Side-chain replacements in a minibinder against a calcineurin-like phosphoesterase

The surface covered by this binder was made of loops, in which exposed phenylalanines and aliphatic side chains lay among histidines, acidic residues and accessible backbone groups. It belonged to a calcineurin-like phosphoesterase domain-containing protein from the DPANN group of archaea.

Target sequence: MKLLLFTDIHGSSTALKRIGQKVKAQKPDLLVCSGDISIFEHGIKGILRKLNKLNKKIVIVHGNHEDESTFIRYSKIFRNIIYIHKKNFIESKIMFIGYGGGGFSMVGKEFEKISRTKFKESINKNKDKKIVLITHAPPYRTKLDKLVEGHCGNKSIRQFVEKNKVDLLICGHLHENFGKEDKIGKTKIINPGPYGKIIEI

Starting binder, 79 residues: SRRVRRVRRRFRRVFRRLRRRVRRGEGTKDELLELLEQGGKRIFKSLMADPETTLDEIDQFLKIFQQYQMRLRPLVFPQ

Predicted starting complex, target first:
């Protein structure tokens, strides 16, 4: 399956244009976004309308600049916008699980609760599928959470990836780390940046 | 740019107030992070009110905002 990954476009017309160009040229099966499509929801309906017009399913979580309620509302209007915060979505041989927000916390008790219950159960029932986790926050102690001040990623997400079969983790949040990749065990971790990254999975 | 320098000055002022609250033990972790976000929203609103604000200046606002968010984290989430 060919995926177009992006994150943290923050309303950029350049990012939307480049994503659209790659959709036309590369013809991905699905788009994946790890949040922060806006700045404090400024112009977010227009951003979502433009993304919806790409006419590909877009599996998405919110970042730190969007409220959950906004995505819940607009996913009912824009049929290509598939909001999966605390949900899963199955397409072909891939199960996507999503957890938005949380970019500033090193420990996420809500994530830990849903990961031990709903997410773990879903993975156990779908062992025949590749598992793609979409978070906004990067996992702790990777190239993706490293800043000058040290590692600032989420320990709860890291622990989940260490204890469960996750084939791919897509995150964002830290602009300094756009384009970077790392691994936790066999799990590949990607911060795709805002301009669209094509991968095969 | 003059607009970016004003953004930095305003974030310094917001952050100084938050640092004082941390020293005094005032506010929960979530409340302090929310106060910084609200300050960022006000600063962004002022930046966008100026019709001459450029895309580069908006990008610089985002970098500055994220830098202050990361500076606040160790003060509210001790090791």
């Amino acid at each position: 399956m060919k995926l177009l990954l992006f994150t943290d476009i923050h309303g950029s017309s350049t990012a939307l244009k480049r994503i659209g160009q790659k959709v036309k040229a590369q013809k991905p099966d699905l788009l994946v976004c790890s949040g922060d499509i806006s700045i404090f929801e400024h112009g977010i309906k227009g951003i979502l309308r433009k993304l919806n017009k790409l006419n590909k399913k877009i599996v998405i979580v919110h970042g730190n600049h969007e409220d959950e309620s906004t995505f819940i509302r607009y996913s009912k209007i824009f049929r290509n916008i598939i909001y999966i915060h605390k949900k899963n979505f199955i397409e072909s041989k891939i199960m996507f699980i999503g957890y938005g927000g949380g970019g500033f916390s090193m420990v996420g008790k809500e994530f830990e609760k849903i990961s031990r219950t709903k997410f773990k159960e879903s993975i156990n029932k779908n062992k025949d599928k590749k598992i793609v986790l979409i978070t906004h926050a990067p996992p702790y102690r990777t190239k993706l959470d490293k800043l000058v001040e040290g590692h600032c990623g989420n320990k709860s997400i890291r622990q989940f990836v260490e204890k469960n079969k996750v084939d791919l983790l897509i995150c964002g949040h830290l602009h300094e780390n756009f384009g970077k990749e790392d691994k936790i065990g066999k799990t590949k971790i990607i911060n795709p940046g805002p301009y669209g990254k094509i991968i095969e999975i | 740019s003059r607009r970016v320098r004003r953004v930095r000055r305003r974030f310094r002022r917001v952050f100084r107030r938050l640092r004082r609250r941390v020293r005094r033990g005032e506010g929960t972790k979530d409340e302090l992070l929310e106060l910084l976000e609200q300050g960022g929203k006000r600063i962004f609103k002022s930046l966008m009110a100026d019709p001459e604000t450029t895309l580069d200046e908006i990008d610089q606002f985002l970098k500055i905002f994220q830098q202050y968010q990361m500076r606040l984290r160790p003060l509210v989430f001790p090791q």

All structures, and the direction of every change in binding, were computed and were not checked by experiment.

In the starting design, the first running best, binder residues K41 and F44 of helix 2 joined F61 and F65 of helix 3 around target F40. Binder L62 lay against target I39, while farther along helix 3, Q69, M70 and R73 covered the region around target F104 and C152.

1. R73M replaced a helix 3 arginine that hydrogen-bonded to the backbone of target F104 and C152 and rested against both residues and M106. The replacement was predicted to be neutral and was not kept. Methionine retained only the packing against C152, which suggested that a long nonpolar side chain could make up for the lost hydrogen bonds.

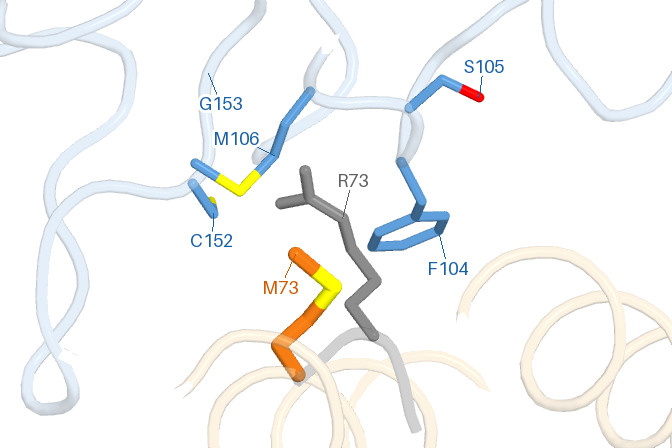
R73M beside target F104, S105, M106, C152 and G153, with the old side chain in gray, the new one in orange and the target's residues in blue. The close-ups each come from a single predicted structure, whose polar contacts are dashed; the text goes by what most predictions agree on, which may be fewer bonds.

2. Q66H changed a helix 3 glutamine that touched target L174 and hydrogen-bonded to the backbone of target H173. The modelled interaction stayed about the same, and the running best stood. Histidine bonded to target E176 instead, apparently trading one polar contact for another of similar worth.

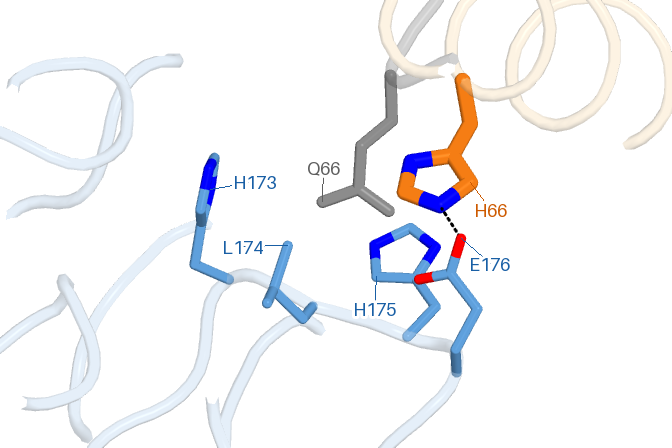
Q66H shown with target H173, L174, H175 and E176.

3. G40A added a methyl group in helix 2, where the binder's glycine only grazed target F40. The predicted effect was neutral, so glycine stayed. Alanine did sit against the F40 ring, but probably added little to a residue already well surrounded.

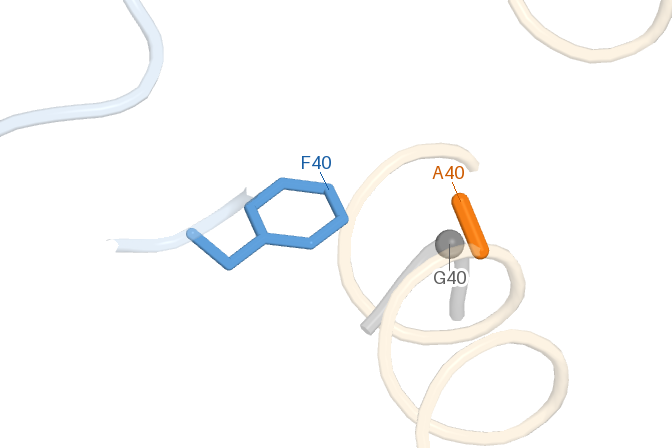
Binder replacement G40A next to target F40.

4. G40Y put a large aromatic side chain on that same glycine at the edge of target F40. This was predicted to be strongly deleterious. No reliable binding arrangement emerged, but since alanine had been tolerated, the likely explanation was a space too small for tyrosine.

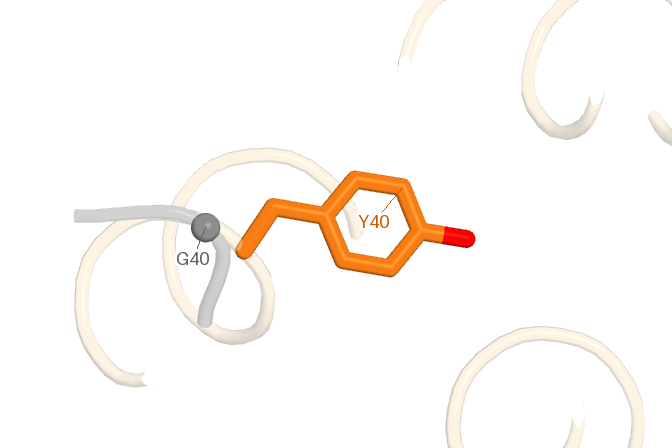
Binder replacement G40Y, with no target residue near enough to be drawn.

5. F44W enlarged the helix 2 ring that lay across target I39, F40 and H42. The modelled interaction got weaker. The variant could not be placed with confidence, leaving its contacts unknown; the broader indole may have fitted poorly where a phenyl ring had sat.

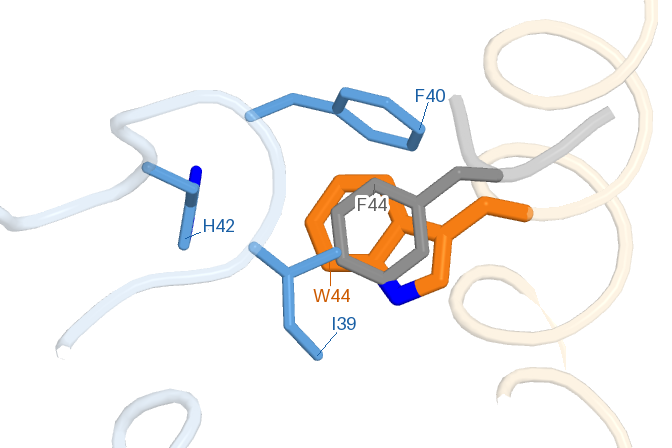
F44W with target I39, F40 and H42.

6. F44T exchanged the same ring, with its contacts to target I39, F40 and H42, for a small polar side chain. Here the modelled interaction got much weaker, and the binder's placement was again uncertain. Threonine presumably left much of the nonpolar patch uncovered. Together, the two variants suggested that phenylalanine was near the ideal size.

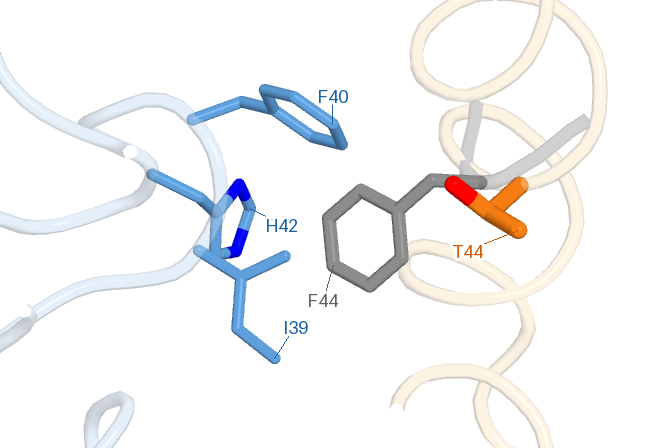
The F44T variant laid onto the earlier design's pose, with target I39, F40 and H42.

7. Q69R lengthened a helix 3 residue that leaned on target F104 and gave it a positive charge. The replacement was predicted to be deleterious. Without a dependable structure the cause remained open, although arginine may have been hard to accommodate beside that ring with no acidic partner.

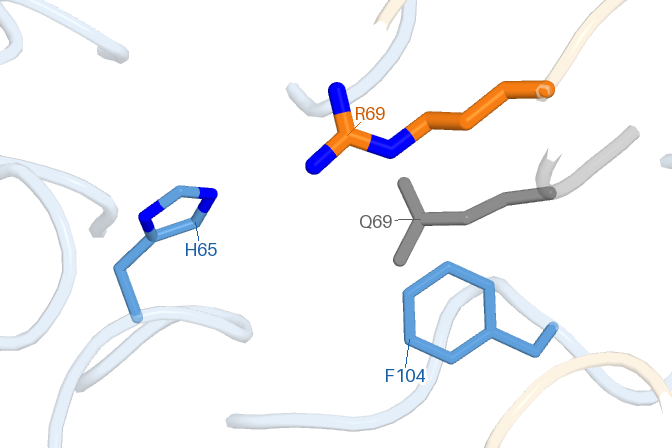
Q69R near target H65 and F104.

8. L62F introduced a ring in helix 3, where leucine nestled against target H10, I39 and H175. A much weaker modelled interaction followed, with no well-defined complex. Phenylalanine is also hydrophobic, so its greater size and flat, rigid shape were the probable difficulty.

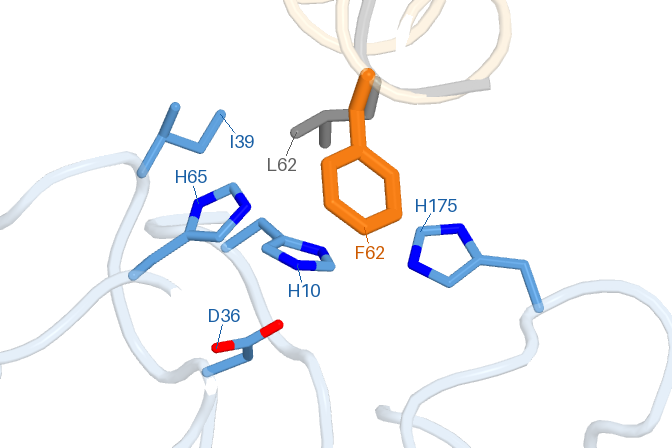
L62F among target H10, D36, I39, H65 and H175.

9. K41F made an aromatic residue of the helix 2 lysine that ran alongside target F40. The prediction was strongly deleterious, and it gave no trustworthy view of the new contacts. Lysine can lay its flexible carbon chain on a ring while keeping its charge in water, an arrangement that a rigid phenyl group perhaps could not match.

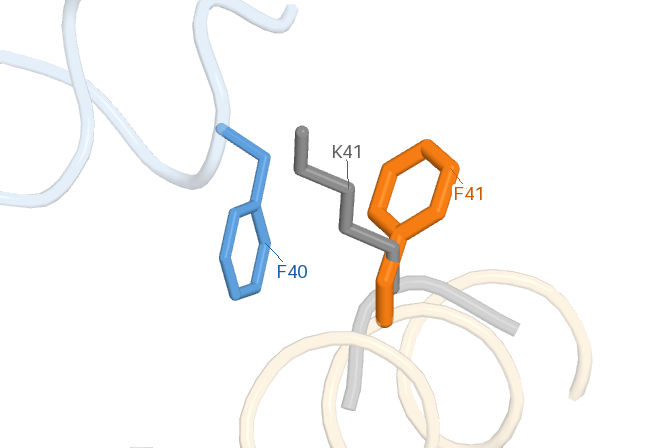
K41F beside target F40.

10. I58Y altered a helix 3 isoleucine that made only glancing contact with target I39. The modelled interaction weakened, leaving the starting design as the running best. How the variant would sit was unresolved. As at binder position 40, a light contact may not have meant that there was room for tyrosine.

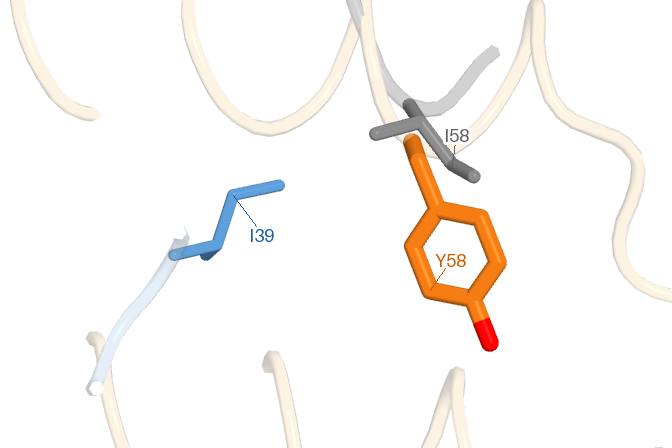
I58Y next to target I39.

11. E37R reversed the charge of a helix 2 glutamate that just brushed target F40 and N64. It was predicted to be strongly beneficial and became the running best. Arginine packed against both residues, hydrogen-bonded to the N64 backbone and formed a salt bridge with target D67. Elsewhere, binder D30 gained a hydrogen bond to target S105, and binder Q66 gained contact with target F104 and a hydrogen bond to target E176. The likely main cause was that a negative charge near D67 had given way to a positive one with the reach to pair with it.

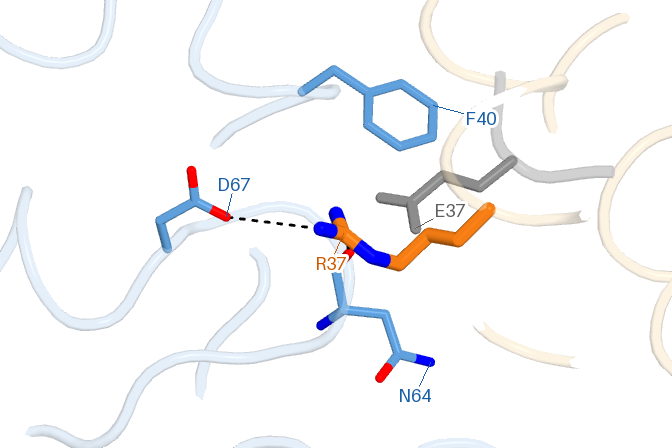
E37R with target F40, N64 and D67.

12. M70R, made with E37R in place, replaced a helix 3 methionine that touched target F104, L147, E149 and C152. It was predicted to be neutral and was not carried forward. Arginine formed salt bridges with target E149 and E176 but lost the C152 contact, while binder Q66 shifted its hydrogen bond from E176 back to the backbone of target H173. The lost packing and the cost of stripping water from charged groups may have cancelled any gain.

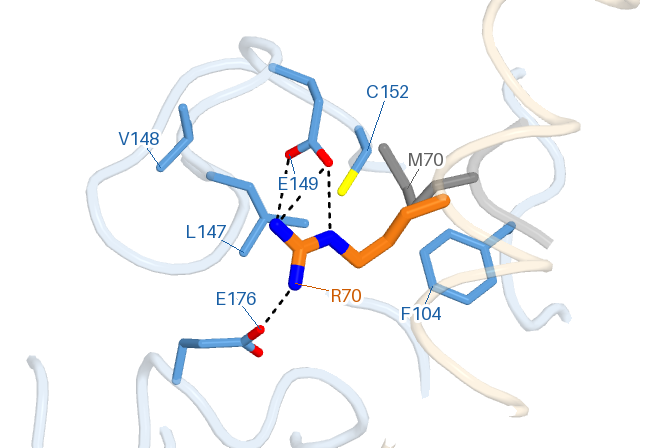
M70R among target F104, L147, V148, E149, C152 and E176.

13. F77Y added a hydroxyl to a ring in the binder's C-terminal loop that rested on target S105 and M106. The modelled interaction got stronger, and this variant, which also carried E37R, became the running best. Tyrosine preserved the packing and added a hydrogen bond to the M106 backbone, so the benefit probably came from gaining a polar contact without giving anything up.

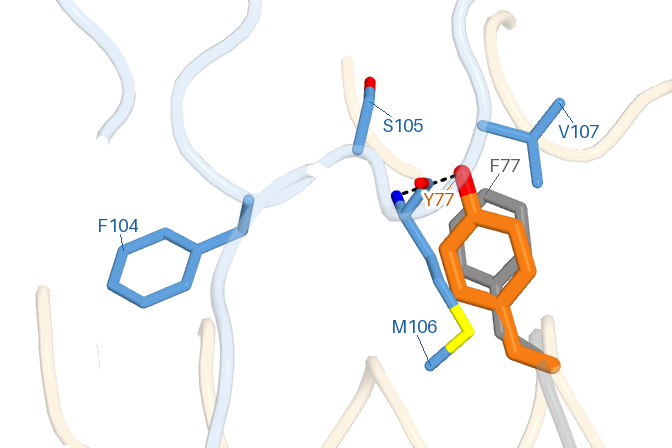
F77Y beside target F104, S105, M106 and V107.

14. R73N shortened the helix 3 arginine, which in the running best hydrogen-bonded to the backbone of target F104, C152 and G153 and lay against F104, M106 and C152. The replacement was predicted to be deleterious, so arginine stayed. Asparagine kept the bond to F104 and the contact with M106 but no longer reached C152 or G153. Methionine had reached C152 and been tolerated, though in the starting design, so length and packing may have mattered more here than hydrogen bonding.

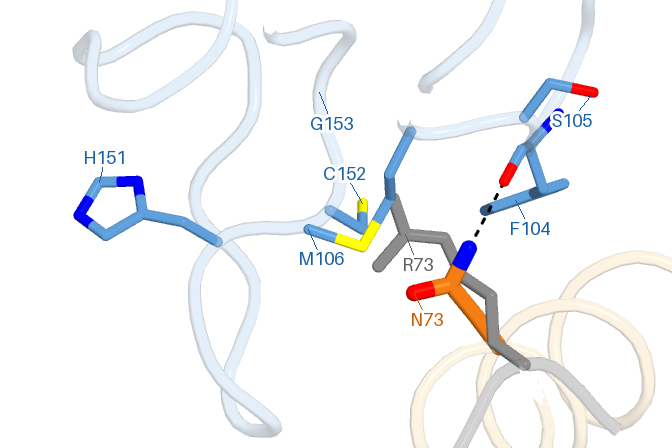
R73N with target F104, S105, M106, H151, C152 and G153.

15. P74K replaced a helix 3 proline that had no consistent contact with the target. The modelled interaction was essentially unchanged, and the running best was retained. Lysine only skimmed target E149, presumably too loosely for the opposite charges to contribute much.

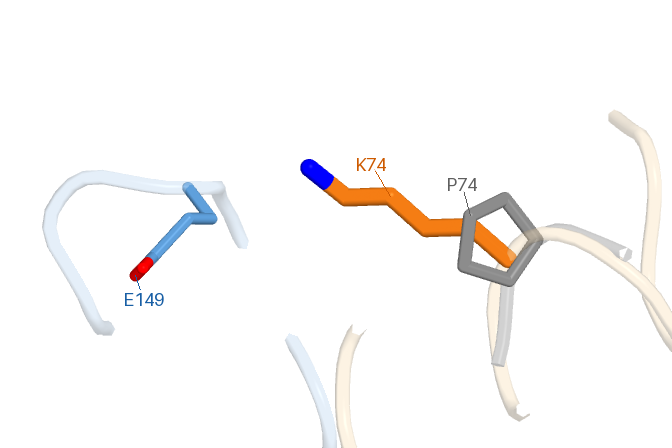
P74K near target E149.

The best design overall combined E37R and F77Y, and its modelled interaction was much stronger than that of the starting design, with a confidently predicted interface.

Final sequence: SRRVRRVRRRFRRVFRRLRRRVRRGEGTKDELLELLRQGGKRIFKSLMADPETTLDEIDQFLKIFQQYQMRLRPLVYPQ

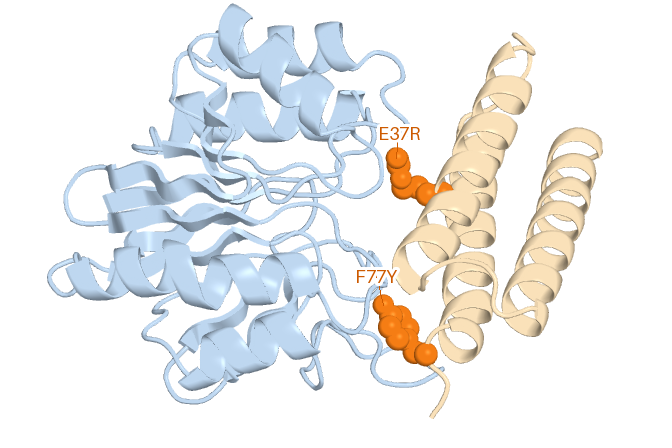
The whole final complex, with the target in pale blue, the binder in pale orange and the changed side chains, R37 and Y77, as orange spheres.

The predictions favored a binder that enclosed target F40 and its neighbors with closely fitted side chains: binder K41, F44, F61, L62 and F65, with M48 against target H42. Lysine at 41, phenylalanine at 44 and leucine at 62 were preferred to the alternatives tried, while the others were never varied. Around target F104 and C152, binder Q66, Q69, M70 and R73 carried the interface. Position 73 appeared to need a long side chain, whereas 66 tolerated histidine and 70 arginine. Flanking these patches, the predictions favored arginine at binder position 37, paired with target D67, and tyrosine at 77, bonded to the backbone of target M106.

They disfavored added aromatic bulk at binder positions 40, 41, 44, 58 and 62, short polar residues at 44 and 73, and arginine at 69. New polar contacts were predicted to help where they came on top of the existing packing and left it intact.